The binder covers a largely helical surface of a DeoR family transcriptional regulator from Salmonella. Leucine, valine, isoleucine and alanine make up much of this surface, with polar and charged residues among them.

Target sequence: MADYLTTTSIIHRATTRLLQHVDNLVARAARIDLFLYKSGRLSRLSGRQVTLLNITLAEPGKKYSTAGVAEALGVSDNTARNDLRTLARENLLTEISENDLKTVFKVSWDLN

The starting design is a 63-residue minibinder with three helices: PLPFWAKKASKEAIRRFIELSFKEFREKELEELKKEGIDDEDIKQQIISITKIGAEAFIKAVL

Structure prediction before any mutation:
Amino acid sequence: MADYLTTTSIIHRATTRLLQHVDNLVARAARIDLFLYKSGRLSRLSGRQVTLLNITLAEPGKKYSTAGVAEALGVSDNTARNDLRTLARENLLTEISENDLKTVFKVSWDLN
Amino acid sequence: PLPFWAKKASKEAIRRFIELSFKEFREKELEELKKEGIDDEDIKQQIISITKIGAEAFIKAVL
Repeated sequence: MADYLTTTSIIHRATTRLLQHVDNLVARAARIDLFLYKSGRLSRLSGRQVTLLNITLAEPGKKYSTAGVAEALGVSDNTARNDLRTLARENLLTEISENDLKTVFKVSWDLN
Repeated sequence: PLPFWAKKASKEAIRRFIELSFKEFREKELEELKKEGIDDEDIKQQIISITKIGAEAFIKAVL
């Protein structure tokens, strides 16, 4: 059981990590915007599509289904599918057909 | 400089992104406490509170 001094240290550590997490989110979002701007893609993407790209770059190995993206963004399945396919058309995601009934997407590059 | 529309074009999507990211951070912190053998409910609730309050503060500052 943690005492008061140990509790304060644990909360201080979590707060420090949270501030670092926020800094990392801001820095990555800025790098994504700059990359899209320099590569000529920014004018062709909506803010929702840029936000979706931000989500996928947070976990590059993760596969994203249309239903999962629809839930995450609070949009229809059709909207999520169109956003994912737009990002794939821009060579930012790779579309993977796992079978006739399941299509997923994953990041096809990184910011470096 | 960054294009204005990229940062403000979809307030709801940005809110959901921040909520998901802070939820994942919170879950990782709670799991780390479990691995460290810390089973103090007050510590757990403080982690939950600071990450929820932090998410709302960050959302308000960005949007």

All structures here are modeled, and the effects on binding are estimates that no experiment has tested. Every replacement is in the binder, and each step is made on, and compared with, the best design so far.

## Step 1: positions 6, 17 and 21

Would changing alanine 6 to valine, phenylalanine 17 to lysine and serine 21 to leucine make predicted binding weaker or stronger?

Result: Much weaker, most likely. In the starting design, Ala6 in helix 1 touches target Leu42. In helix 2, Phe17 rests against target Leu25, Thr51, Asn54 and Ile55, and Ser21 hydrogen-bonds to target His21. The variant cannot be placed reliably. Burying a charge or losing the serine hydroxyl could be responsible.

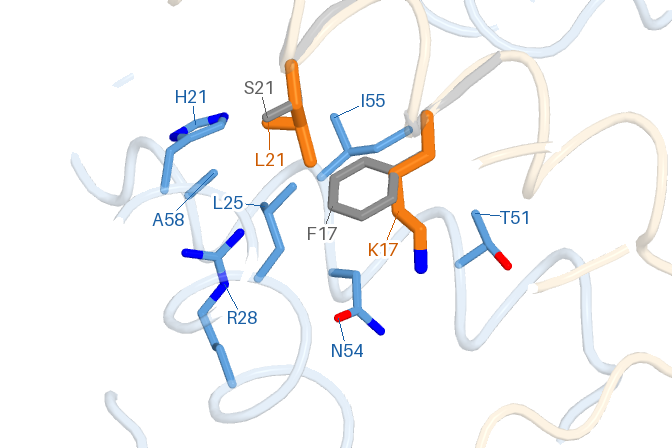
Phenylalanine 17 to lysine and serine 21 to leucine, overlaid on the earlier pose, with old side chains gray, new ones orange and target residues, including His21, Leu25 and Ile55, blue. In every panel, a dashed line is a polar contact in that particular model; only those that persist from model to model count as bonds in the text.

## Step 2: positions 6, 24 and 50

Gain, loss or no change from alanine 6 to isoleucine, glutamate 24 to lysine and isoleucine 50 to methionine?

Result: Essentially no predicted change. Ile6 loses contact with target Leu42. Lys24 in helix 2 touches target Glu59 but sits near the like-charged target Lys62. Met50 in helix 3 keeps target Ala14 and adds Thr15 and Leu18. These effects may cancel.

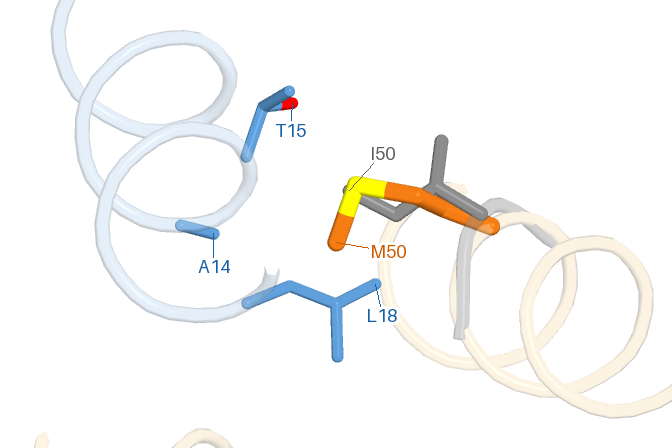
Isoleucine 50 to methionine, beside target Ala14, Thr15 and Leu18.

## Step 3: positions 16 and 29

How does predicted affinity respond to arginine 16 to isoleucine with glutamate 29 to aspartate?

Result: Predicted affinity falls sharply. Both positions are in helix 2, where Arg16 lies against target Leu73 and Gly74, and Glu29 forms a salt bridge with target Arg17. Shorter side chains may not reach these partners, but the variant gives no dependable model of the complex to check.

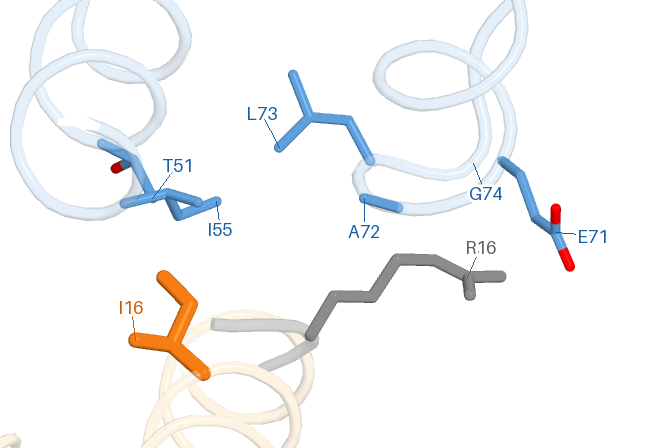
Arginine 16 to isoleucine, overlaid on the earlier pose near target Leu73 and Gly74.

## Step 4: positions 6 and 25

Would changing alanine 6 to glutamate and phenylalanine 25 to leucine weaken or strengthen modeled binding?

Result: Weaken it, most likely. Glu6 gives up target Leu42. In helix 2, Leu25 keeps target Leu18 and His21 but loses Arg17. A broad aromatic ring may cover this patch better, though either replacement could carry the cost.

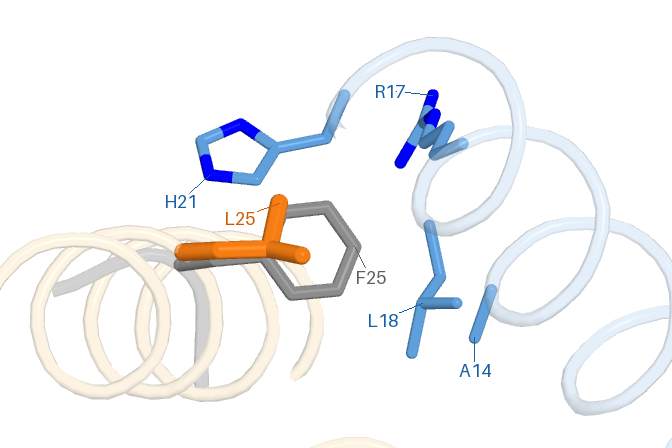
Phenylalanine 25 to leucine, beside target Arg17, Leu18 and His21.

## Step 5: position 29

Gain, loss or no change from glutamate 29 to proline?

Result: A predicted loss. Pro29 still touches target Ala14, but the salt bridge to target Arg17 disappears, as does a hydrogen bond from binder Ser21 to target His21. Proline lacks both the charge and a backbone amide hydrogen, so it may also distort helix 2.

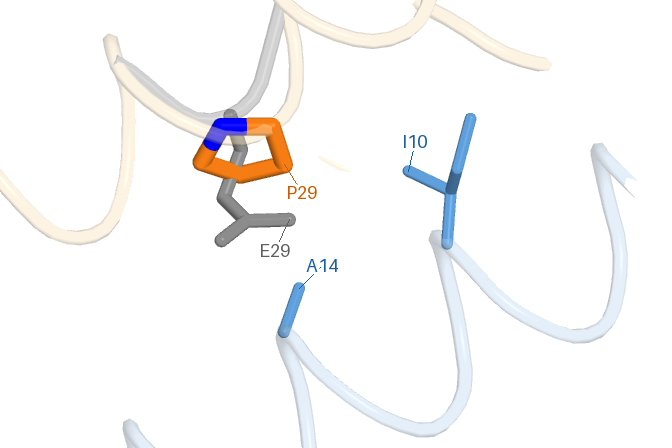
Glutamate 29 to proline near target Ile10 and Ala14, with the old binder overlaid on the new pose.

## Step 6: position 47

What does changing isoleucine 47 to arginine do to predicted affinity?

Result: It falls steeply. Ile47 in helix 3 only grazes target Ile11 and Ala14, and the variant has no reliable placement. Such light contacts do not explain the loss. Perhaps a long, charged side chain cannot fit beside this nonpolar patch.

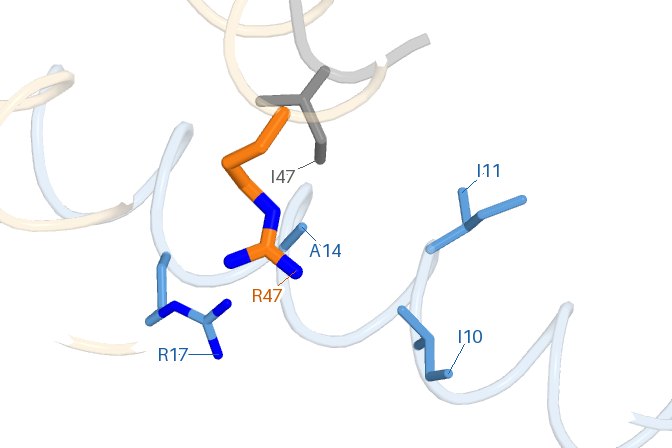
Isoleucine 47 to arginine, near target Ile10, Ile11, Ala14 and Arg17.

## Step 7: position 2

Is the leucine 2 to methionine variant expected to bind more weakly or more strongly?

Result: Probably neither; roughly equal. Either residue, in the loop before helix 1, only brushes target Asp33. New contacts from binder Phe4 and Lys8 bring no evident benefit.

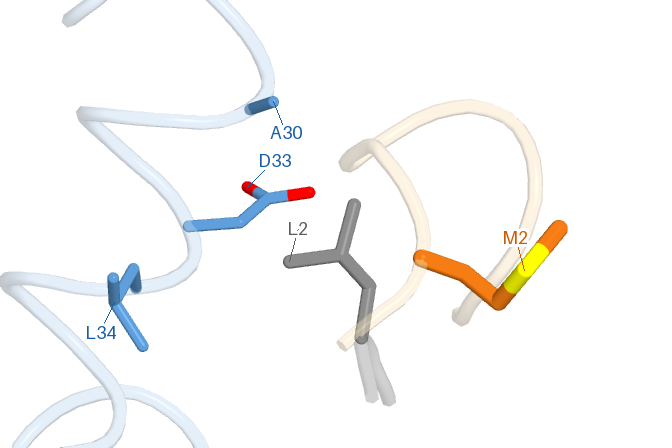
Leucine 2 to methionine, near target Ala30, Asp33 and Leu34.

## Step 8: position 14

Gain, loss or no change from isoleucine 14 to leucine?

Result: No appreciable change is predicted. Ile14 in helix 2 just reaches target Thr51, and Leu14 makes no lasting contact. Size and nonpolar character are preserved, and there seems little contact to lose.

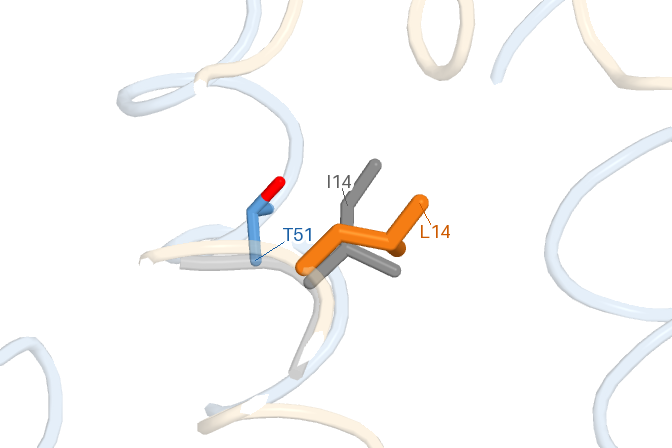
Isoleucine 14 to leucine, near target Thr51.

## Step 9: positions 6, 20 and 63

How does predicted affinity change with alanine 6 to leucine, leucine 20 to tyrosine and leucine 63 to glutamine?

Result: Predicted affinity rises, and all three replacements carry forward. Leu20 in helix 2 hardly reaches target Ala72, whereas Tyr20 lies against target Ile55 and Ala72 and hydrogen-bonds to target Lys62. Neither Leu6 nor the terminal Gln63 holds a steady contact. Tyrosine is thus the likeliest contributor, although it is not tested alone.

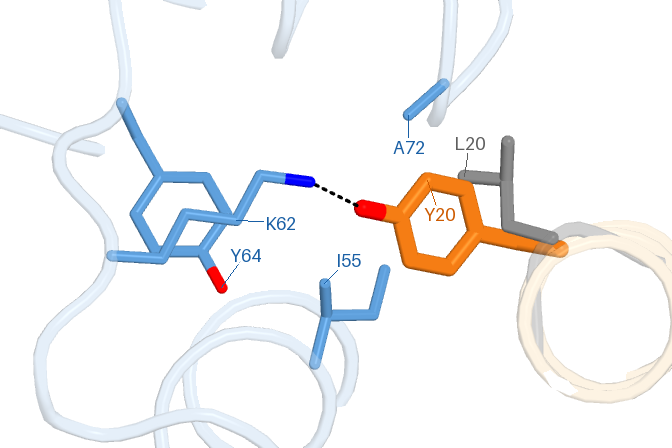
Leucine 20 to tyrosine, among target Ile55, Lys62, Tyr64 and Ala72.

## Step 10: positions 5 and 21

Would changing tryptophan 5 to aspartate and serine 21 to glutamine leave computed binding weaker or stronger?

Result: Weaker, most likely. Trp5 in helix 1 spans target Ala29, Gly47, Val50, Thr51 and Asn54. Asp5 keeps only a backbone hydrogen bond to target Asp33, bringing two acids into the same neighborhood. Gln21 loses the serine's side-chain hydrogen bond to target His21. Either change could matter.

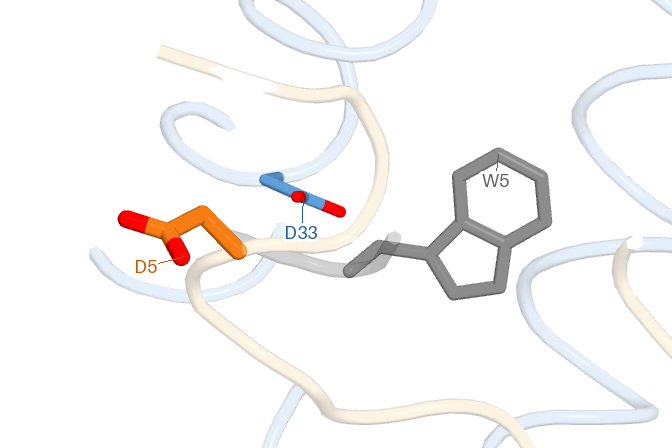
Tryptophan 5 to aspartate near target Asp33, with the old binder overlaid on the new pose.

## Step 11: position 24

Gain, loss or no change from glutamate 24 to aspartate?

Result: A loss is predicted. Glu24 sits near the like-charged target Glu59 but forms a salt bridge with target Lys62. The shorter Asp24 loses that bridge while staying near the acid, which probably leaves the repulsion uncompensated.

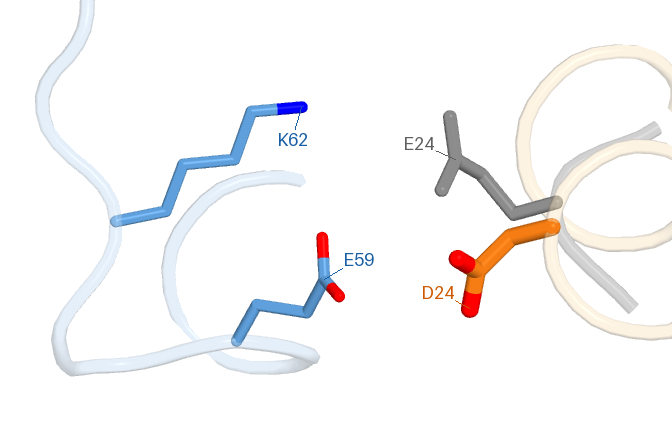
Glutamate 24 to aspartate, beside target Glu59 and Lys62.

## Step 12: positions 3 and 58

What happens to predicted affinity with proline 3 to phenylalanine and phenylalanine 58 to leucine?

Result: It rises, and both replacements are kept. In the opening loop, Phe3 retains target Ala29 and Ala30, adds target Val26 and makes a backbone hydrogen bond to target Asp33. Leu58 in helix 3 keeps target Val22 but releases Val26. The ring may cover this nonpolar patch better from position 3, though the two effects cannot be separated.

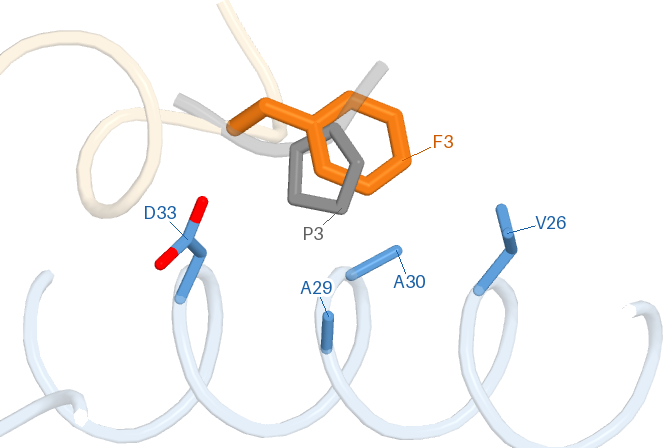
Proline 3 to phenylalanine, beside target Val26, Ala29, Ala30 and Asp33.

## Step 13: positions 17 and 26

Would changing phenylalanine 17 to histidine and arginine 26 to alanine give weaker or stronger predicted binding?

Result: Weaker, most likely. His17 meets the same target residues as phenylalanine, but its polar ring may suit target Leu25 and Ile55 less well. Position 26 in helix 2 has no lasting target contact either way, though an indirect effect remains possible.

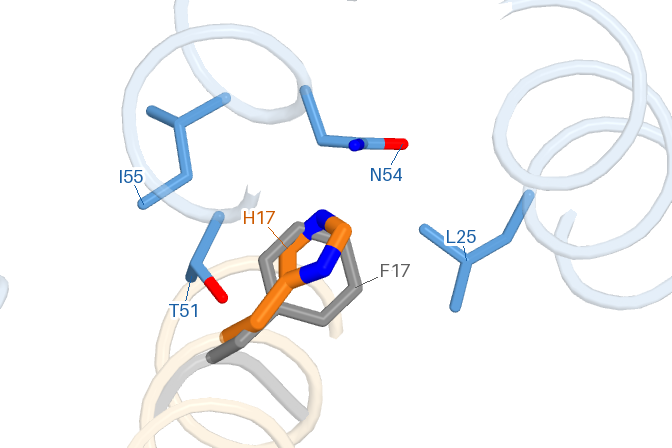
Phenylalanine 17 to histidine, among target Leu25, Thr51, Asn54 and Ile55.

## Step 14: position 17

Gain, loss or no change from phenylalanine 17 to leucine?

Result: Practically no change in the prediction, so phenylalanine stays. Leu17 preserves the contacts with target Leu25, Thr51, Asn54 and Ile55. This suggests that the site needs nonpolar bulk more than an aromatic ring.

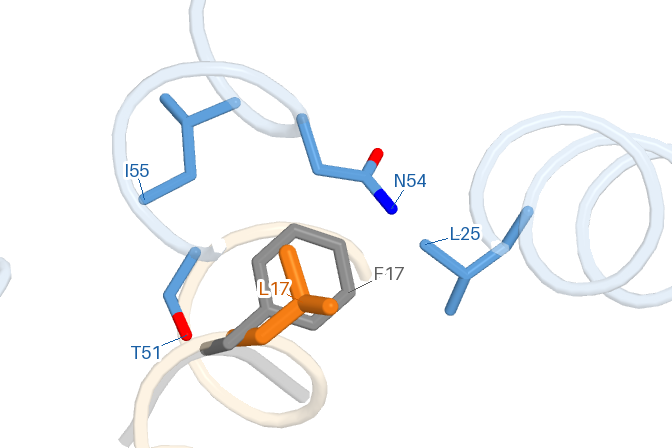
Phenylalanine 17 to leucine, among target Leu25, Thr51, Asn54 and Ile55.

## Step 15: position 24

How does changing glutamate 24 to arginine affect predicted affinity?

Result: Predicted affinity rises, making this the best design so far. Arg24 forms a salt bridge with target Glu59, turning a likely repulsion into attraction. That apparently outweighs losing both the old bridge and binder Tyr20's hydrogen bond to target Lys62. Lysine in step 2 forms no such bridge, and comes with other replacements.

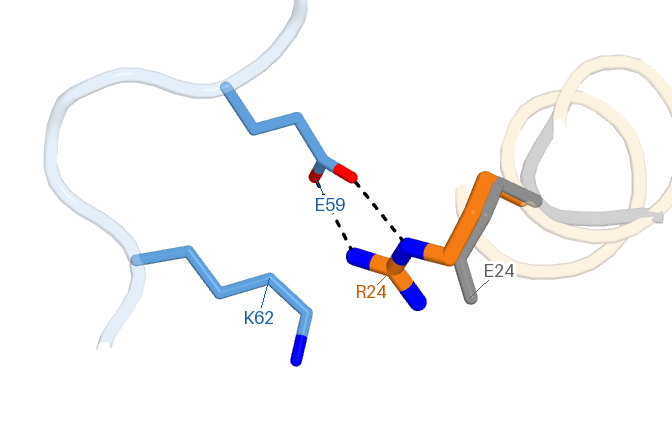
Glutamate 24 to arginine, beside target Glu59 and Lys62.

## Step 16: positions 36 and 38

Would modeled binding be weaker or stronger with glutamate 36 to aspartate and isoleucine 38 to leucine?

Result: Probably neither, and the pair is not kept. Asp36 in helix 2 loses the salt bridge to target Arg13, while Leu38 in the following loop still touches target Ile10. A bridge gained between binder Glu32 and target Arg17 may compensate.

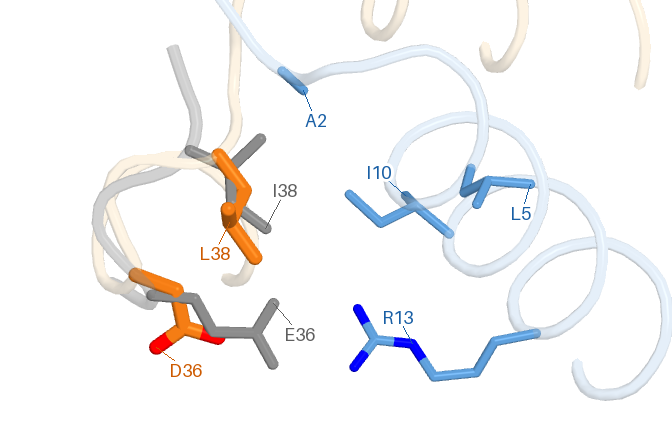
Isoleucine 38 to leucine and glutamate 36 to aspartate, near target Ile10 and Arg13.

## Step 17: position 5

Gain, loss or no change from tryptophan 5 to threonine?

Result: No real change is predicted, and tryptophan stays. Thr5 merely skims target Asp33, giving up the ring's contacts with target Ala29, Val50, Thr51 and Asn54. The contacts do not explain this tolerance, which cautions against blaming step 10 on the missing ring alone.

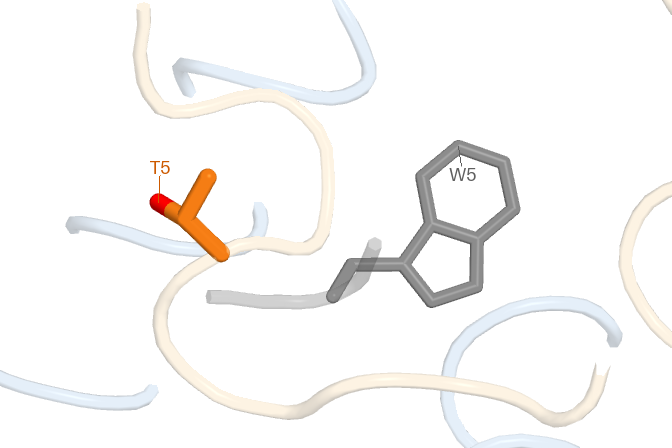
Tryptophan 5 to threonine, with the old binder overlaid on the new pose and no target residue near enough to draw.

## Step 18: positions 20 and 29

What becomes of predicted affinity with tyrosine 20 to glutamate and glutamate 29 to tyrosine?

Result: It falls a long way. Glu20 loses target Ile55 and Ala72. Tyr29 spreads over target Ile10, Arg13, Ala14 and Arg17 and adds hydrogen bonds, but forfeits the salt bridge. The new contacts apparently cannot make up for what the pair removes.

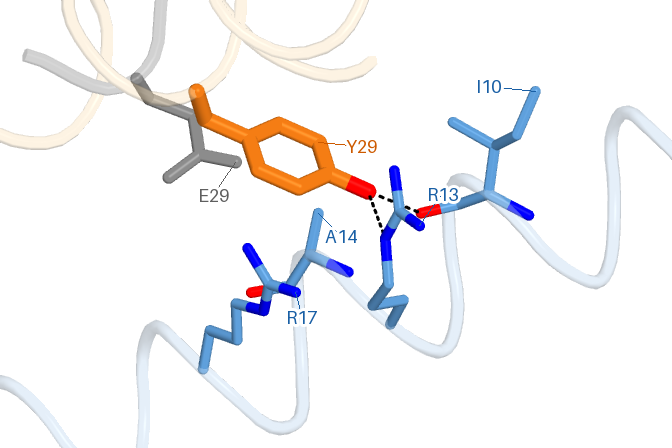
Glutamate 29 to tyrosine, beside target Ile10, Arg13, Ala14 and Arg17.

## Step 19: position 17

Would changing only phenylalanine 17 to lysine make predicted binding weaker or stronger?

Result: Far weaker, most likely. Lys17 hydrogen-bonds to target Asn54 but loses target Leu25 and Ile55. A charge probably costs too much in this partly nonpolar site, which could also account for step 1.

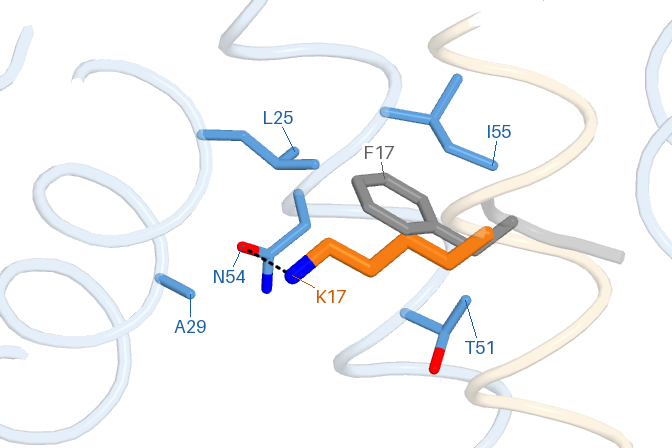
Phenylalanine 17 to lysine, among target Leu25, Thr51, Asn54 and Ile55.

## What the predictions favor

The best design overall comes from step 15: PLFFWLKKASKEAIRRFIEYSFKRFREKELEELKKEGIDDEDIKQQIISITKIGAEALIKAVQ

It carries Phe3, Leu6, Tyr20, Arg24, Leu58 and Gln63, and its predicted binding is far better than that of the starting design.

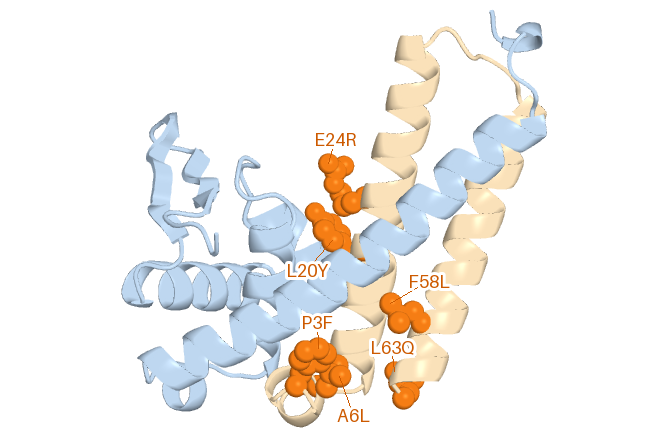
The final complex, with the target pale blue, the binder pale orange and side chains that differ from the start as orange spheres.

Binder helix 2 carries much of the modeled interface. Single replacements give the clearest guidance: the predictions favor phenylalanine or leucine at 17 against target Leu25 and Ile55, arginine at 24 opposite target Glu59, and glutamate over proline at 29 beside target Arg17. Combined replacements suggest, less firmly, aromatic rings at binder positions 3, 20 and 25, and keeping binder Arg16 and Ser21.

Binder positions 2, 14, 36 and 38 tolerate the conservative replacements tried, and position 5 accepts threonine. The predictions disfavor lysine, and possibly histidine, at 17, an acid at 24, proline at 29 and arginine at 47.